Side-chain replacements in a minibinder against RuvA

The starting design is an 81-residue minibinder that lays two helices against a mostly helical site on bacterial RuvA, a subunit of the Holliday junction branch migration complex.

Starting design: SEEDDLAELAKKAQLLFDIAMDVRGEIIETIRRGGQFTRAGRARLAYLTRLFNHFMGAHIRVMAELRRERRERAARRAANQ

Target: MIRSLEGLISTLTENSVVVTVNGIGYQVYTNINRHHFVPGEMVLLHTHLVVRENVLDLYGFTEADELAYFELLLDVPKIGPKSALQILCQADVNLLHTSIIQNDGDQLHKLSGIGKKTASNIVGFLSEKVASLPLSLNTNIIASPQLSQNQIDAIDALITLGYDANEARTYVTKLNKTEDTKTLVQAVLKQIPIP

Here is the predicted structure of the unmutated complex.
Amino acid sequence: MIRSLEGLISTLTENSVVVTVNGIGYQVYTNINRHHFVPGEMVLLHTHLVVRENVLDLYGFTEADELAYFELLLDVPKIGPKSALQILCQADVNLLHTSIIQNDGDQLHKLSGIGKKTASNIVGFLSEKVASLPLSLNTNIIASPQLSQNQIDAIDALITLGYDANEARTYVTKLNKTEDTKTLVQAVLKQIPIP
Amino acid sequence: SEEDDLAELAKKAQLLFDIAMDVRGEIIETIRRGGQFTRAGRARLAYLTRLFNHFMGAHIRVMAELRRERRERAARRAANQ
């Protein structure tokens, strides 16, 4: 089982990087947009190898807690590796952890755009597993300021309009949390173009 | 709960509609100021029209989901009686 790779970034695709280790190029599926991968630079990826009859795929992340949550997501019924990666592209570890601990699938759905049934299944299935994890896995998670309901609803609306979930959260969290939902959405539209 | 889910969909649909109506108001005001006769005004009208269509499209999709959910819940209630 391959648990890590350290080497030079040689190429990027839409959803993977190739990491060259002693002349061998490993294609690693990852969140290409979360980290700034630069060809020619060294990288250490924490990896999970998927082995099936016609599949030998590496999934990898720069942070160990990202890999831990990827593997937790694989335990959820009907979540495969591609889906688990997509979920981590839409929701970071802090959002996932907070939503699971609070048993709040609606928050996960609204803030990430993950389907409502999928978000509910993640939260419900993982709540006991996350509660029983070693404290060391949970110590990297910092309590985030709570968003107002108006901020949550504004993010949900922006995602419905086709904005990227990470961008929607970034822009809305910078705005005054006392504003109503309509004002928040309109303020974001003044700063960035229609997707 | 199921009732909360319907209320949330309705709230989102109303929000999208309200913003679309604000954009429509901006289109009307731009025309009233003679914007259709200037290059900058025509560019603004094109932008506002795309924005209006984007919000109305999203509103229509959410309303379709809401109507579908209402029908499914009514059918479940009828089957449970």

Every structure and binding outcome here is a computer prediction, and none has been measured.

On the binder's first helix, D5, E8, K11, K12 and D22 form salt bridges with target K116, K110, D153, D156 and K182, respectively. Binder L15, L16 and I19 rest against target L161, T181, K182 and V185. On the second helix, Y47, L51, H54 and F55 cover a hydrophobic patch made of target L161, V185, L189 and I194. Throughout, residues numbered above 100 are the target's, and each mutant is compared with the working design, the best one so far.

1. Is E8Y with A58E a gain, a loss or a wash? A large predicted loss. E8 pairs with target K110 while lying near D153, and A58 just brushes T160 and L161. The mutant cannot be placed reliably on the target. A bulky ring at 8 or a charge beside hydrophobic L161 could be responsible, but the two effects cannot be separated.

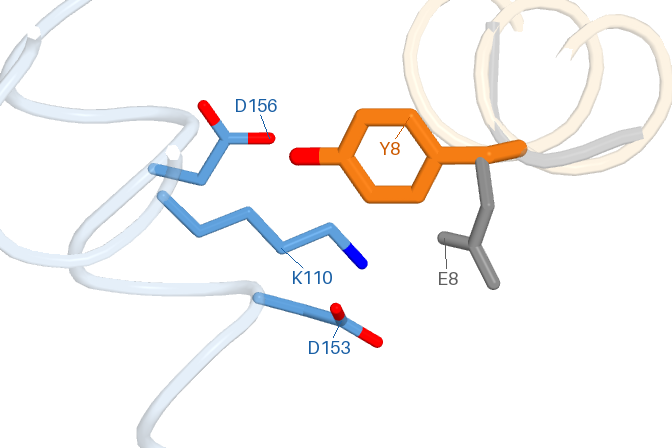
E8Y overlaid on the earlier pose, with the old side chain gray, the new one orange and target K110, D153 and D156 blue. In every panel, a dashed line is a polar contact in that particular model; the text counts only contacts that most of the models share.

2. Is there any binding benefit from K12R with L15S? None, as the pair is a severe predicted liability. K12 makes a salt bridge to target D156 and a hydrogen bond to T160, while L15 rests on T181 and K182. No dependable bound arrangement emerges afterward. Serine may leave a gap, or arginine's broader tip may fit poorly.

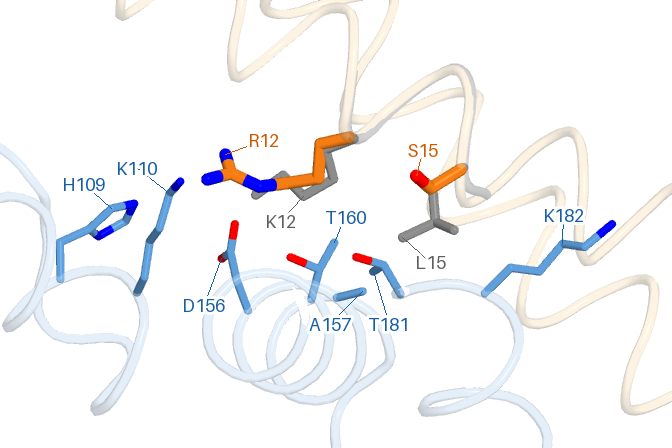
K12R and L15S overlaid on the earlier pose, near target D156, T160, T181 and K182.

3. True or false: compared with the working design, K12H with A58L changes binding very little? False, because predicted binding deteriorates sharply. Histidine is shorter than lysine and mostly neutral, so it probably cannot keep the salt bridge to target D156. Leucine may also crowd T160 and L161, which alanine only grazes. The mutant's placement is too uncertain to check either idea.

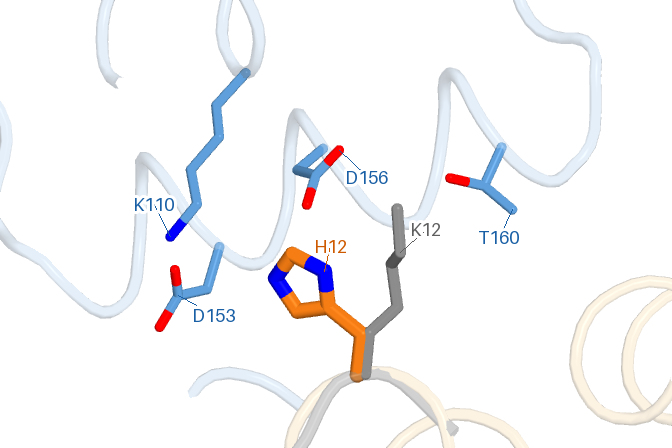
K12H overlaid on the earlier pose, near target K110, D153, D156 and T160.

4. A quick check on E8D: gain, loss or wash? A predicted gain, and this becomes the working design. The shorter aspartate keeps the salt bridge to target K110 and nestles against that lysine. It no longer lies close to the negative D153, which may relieve repulsion, although it now approaches another acid, D106.

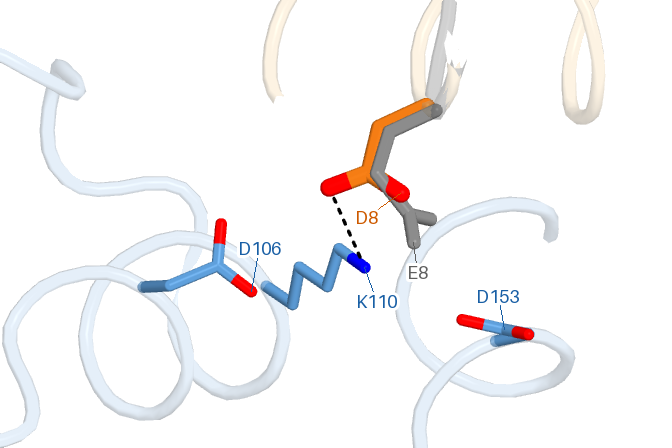
E8D with target D106, K110 and D153.

5. Does binding benefit from I60N with R73Y? Yes, there is a predicted benefit, and both replacements are carried forward. Neither of these second-helix positions touches the target steadily before or after. Elsewhere, binder K12 stops packing against target T160 but keeps its hydrogen bond. The contacts do not explain the improvement, and neither replacement can be credited alone.

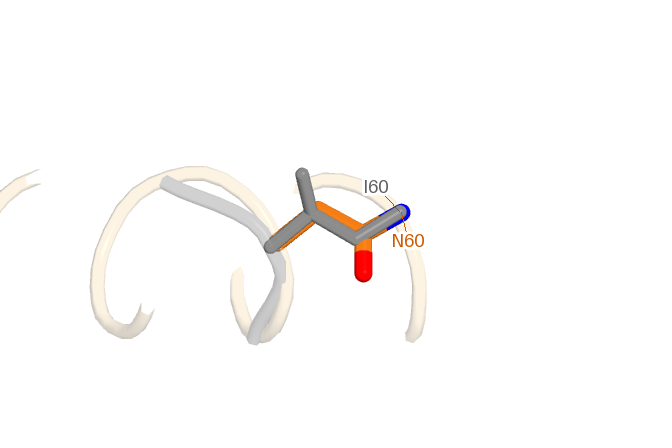
I60N, with no target residue close enough to be drawn.

6. True or false: I19N with Y47W makes little difference? False, since modelled binding becomes far worse and no reliable complex emerges. I19 sits against target K182 and V185, whereas Y47 only skims L189 and I194 in the working design. Polar asparagine plausibly spoils the nonpolar contact at 19, though the larger tryptophan could also interfere.

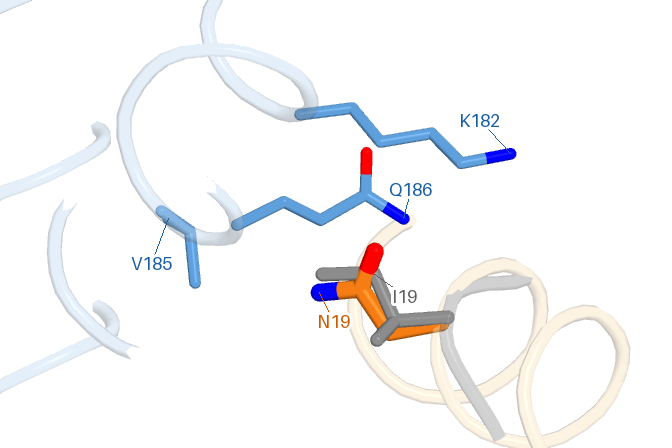
I19N overlaid on the earlier pose, near target K182, V185 and Q186.

7. Does K12Y come out as a gain, a loss or a wash? A heavy predicted loss, with no trustworthy placement on the target. Lysine reaches both target D156 and T160 from the first helix. Tyrosine can donate a hydrogen bond, but its rigid, uncharged ring is probably a poor substitute for a flexible chain with a positive tip.

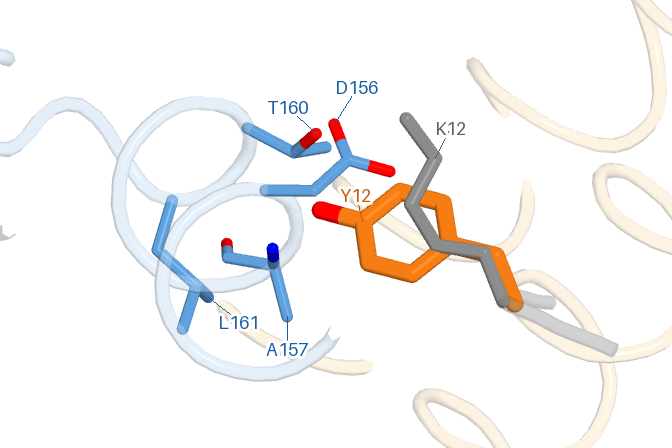
K12Y overlaid on the earlier pose, near target D156, A157, T160 and L161.

8. Is anything gained from K12H alone? No, it is a major predicted liability, and the binder's position is again uncertain. Histidine at 12 is therefore damaging even without A58L. It likely lacks the reach and charge that let lysine engage target D156 and T160 together.

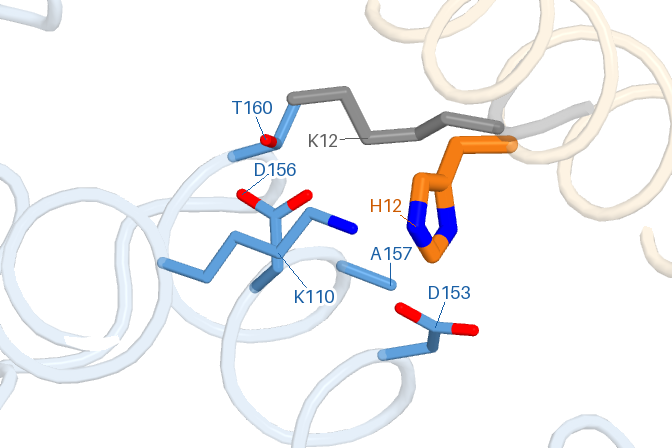
K12H overlaid on the earlier pose, near target residues including D153, D156 and T160.

9. True or false: D8H leaves binding much as it is? True, by prediction, so D8 stays. Histidine gives up the salt bridge to target K110, but leans against that lysine, forms a hydrogen bond to D156 and removes the negative charge near D106. These changes may roughly cancel.

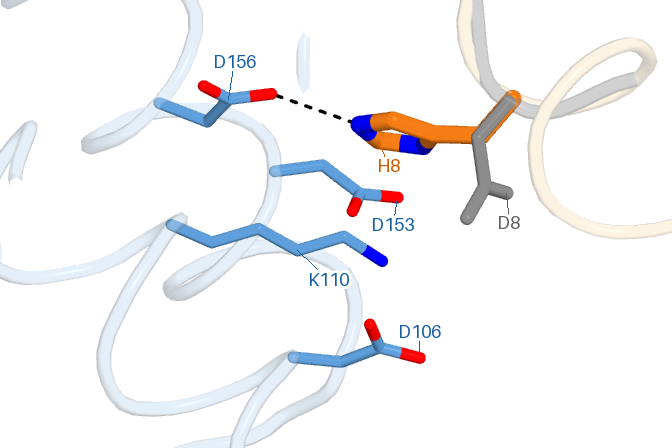
D8H with target D106, K110, D153 and D156.

10. What about F55I: gain, loss or wash? A computed gain, and I55 joins the working design. Phenylalanine contacts target L161, V185 and L189, while isoleucine keeps only L161. However, binder I19 now meets target Q186, and binder R50 meets I194. A smaller hydrophobic side chain may let both helices settle better against the target.

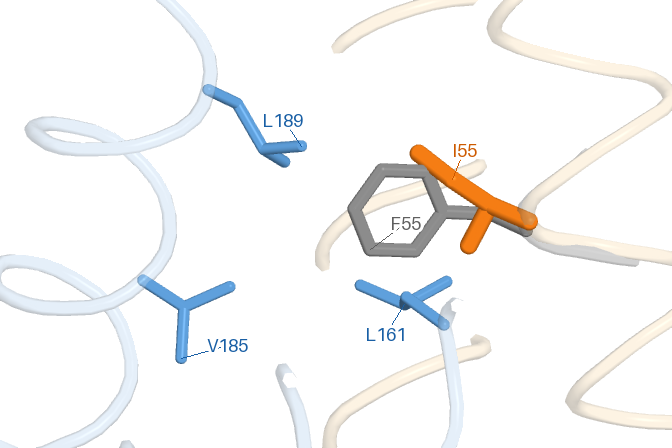
F55I with target L161, V185 and L189.

11. Any binding benefit from D8Q? Neither benefit nor harm is predicted, and D8 is retained. Glutamine trades the salt bridge to target K110 for a hydrogen bond and carries no charge to repel D106. As with histidine, this suggests that position 8 does not need an acid.

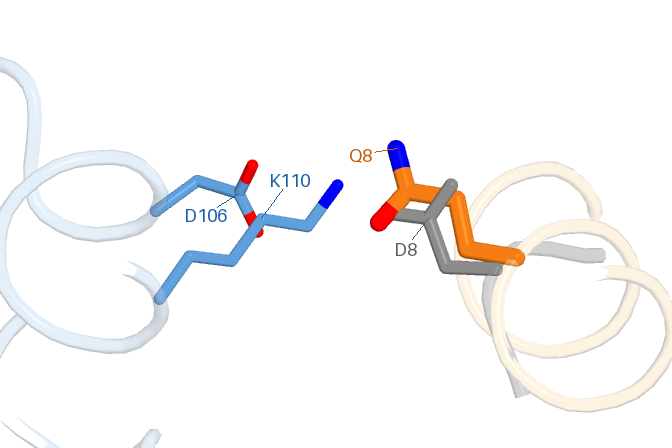
D8Q with target D106 and K110.

12. True or false: D22T changes binding very little? True, as modelled, and the working design stands. D22, on the first helix, forms a salt bridge with target K182 and a hydrogen bond with Q186. Threonine instead makes a hydrogen bond to K182, so the charge pairing appears dispensable.

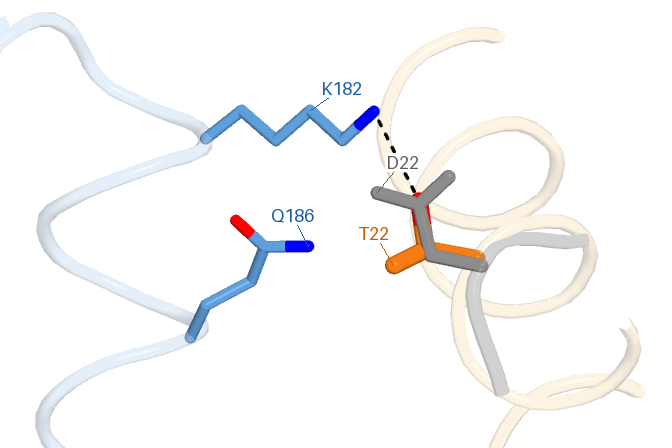
D22T with target K182 and Q186.

13. Is R50E a gain, a loss or a wash? A predicted wash, so R50 remains. Arginine and glutamate both lie against I194, in a target loop. Since reversing the charge matters so little, the contact probably relies on the nonpolar stem that both side chains have.

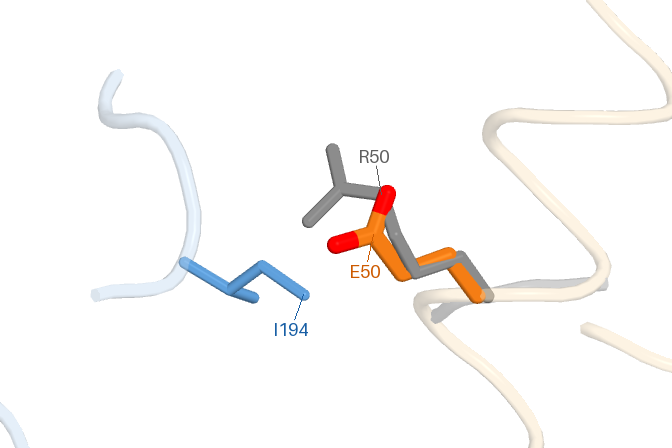
R50E with target I194.

14. Does D22F bring any benefit? No benefit and no harm are expected, and it is not kept. The ring only grazes target Q186, the aspartate's polar links to K182 and Q186 disappear, and binder I19 loses touch with K182. The contacts do not show why this costs so little, but position 22 again looks tolerant.

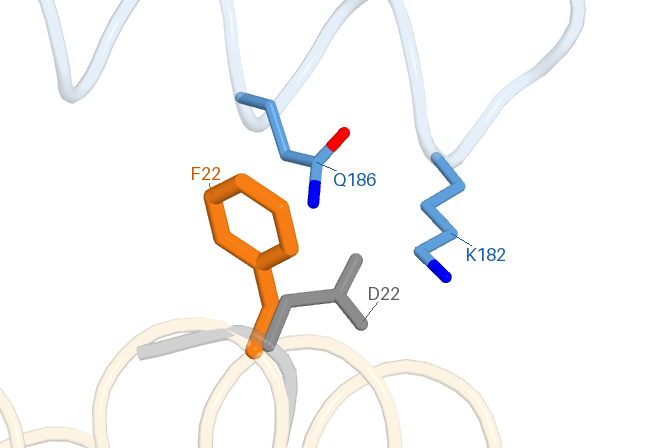
D22F with target K182 and Q186.

15. True or false: K11R hardly alters binding? True, according to the prediction, and K11 stays. Arginine preserves the salt bridge to target D153 but also brings its positive charge close to K110. It seems to do the same job as lysine with no net advantage.

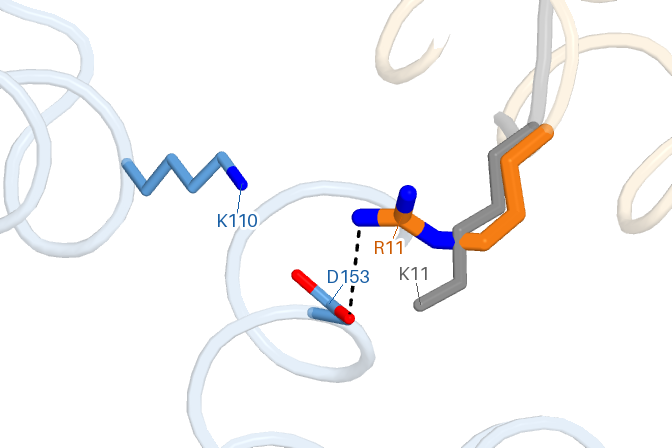
K11R with target K110 and D153.

16. A quick check on H54L with I55L: gain, loss or wash? A computed wash, and neither is adopted. L54 keeps histidine's packing against target L161 and I194 but loses its hydrogen bond to the L161 backbone. L55 still touches L161, while binder Y47 and L51 gain contact with I194 and L189, respectively. The added packing may offset the missing hydrogen bond.

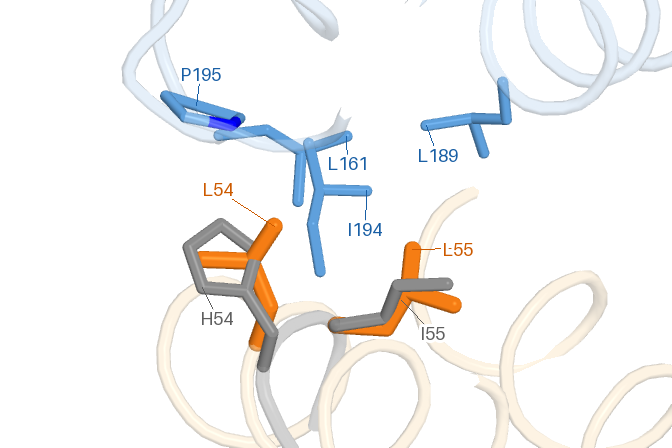
H54L and I55L with target L161, L189, I194 and P195.

17. Is there any benefit from I55K? None, as it is a serious predicted liability, and I55 stays. Isoleucine rests against target L161, whereas lysine scarcely reaches L161 or L189, and binder R50 loses its contact with I194. Placing a charge in this hydrophobic patch without a partner is the likely cost.

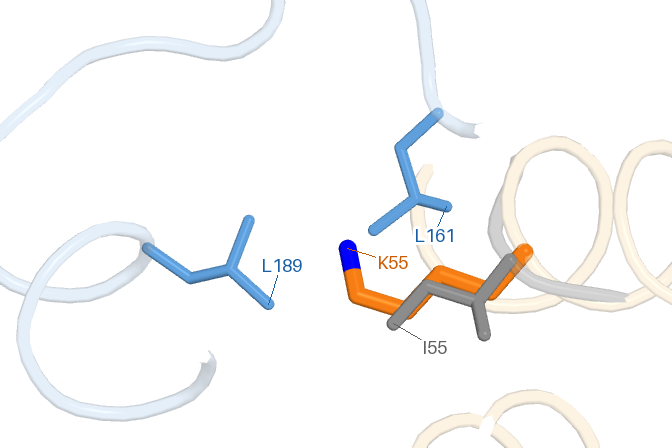
I55K with target L161 and L189.

The best design overall is mutant 10, which carries E8D, F55I, I60N and R73Y. It ranks far above the start in predicted binding, and its interface is modelled with confidence.

Final design: SEEDDLADLAKKAQLLFDIAMDVRGEIIETIRRGGQFTRAGRARLAYLTRLFNHIMGAHNRVMAELRRERREYAARRAANQ

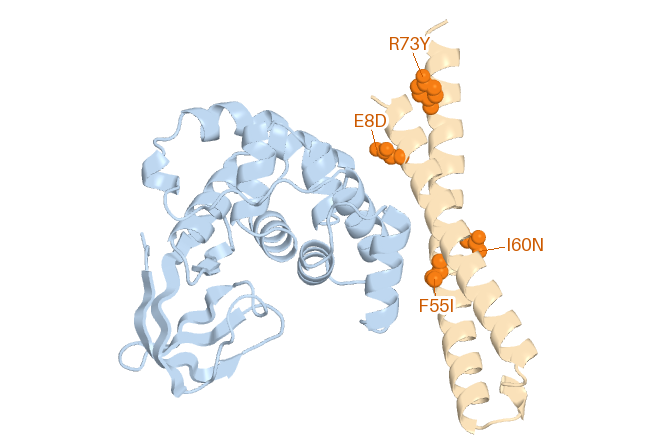
The whole final complex, with the target pale blue, the binder pale orange and the side chains that differ from the start as orange spheres.

For this face of RuvA, the predictions favor a binder that combines charge pairing with compact hydrophobic packing. The clearest preferences are lysine at binder position 12, reaching target D156 and T160, and a medium-sized aliphatic residue at 55, against L161. Isoleucine outranks phenylalanine there, and leucine is tolerated alongside H54L. Binder L15, L16, I19, L51 and H54 supply much of the remaining packing, though none is tested alone.

At position 8, beside target K110, aspartate is favored over glutamate, with histidine and glutamine doing about as well as aspartate. Position 11 accepts either lysine or arginine opposite D153, and positions 22 and 50 tolerate quite different side chains. N60 and Y73 help as a pair, for no evident reason. The predictions argue against histidine or tyrosine at 12 and lysine at 55. They also suggest avoiding small polar residues at 15 and 19 and larger ones at 58, although that evidence comes only from paired replacements.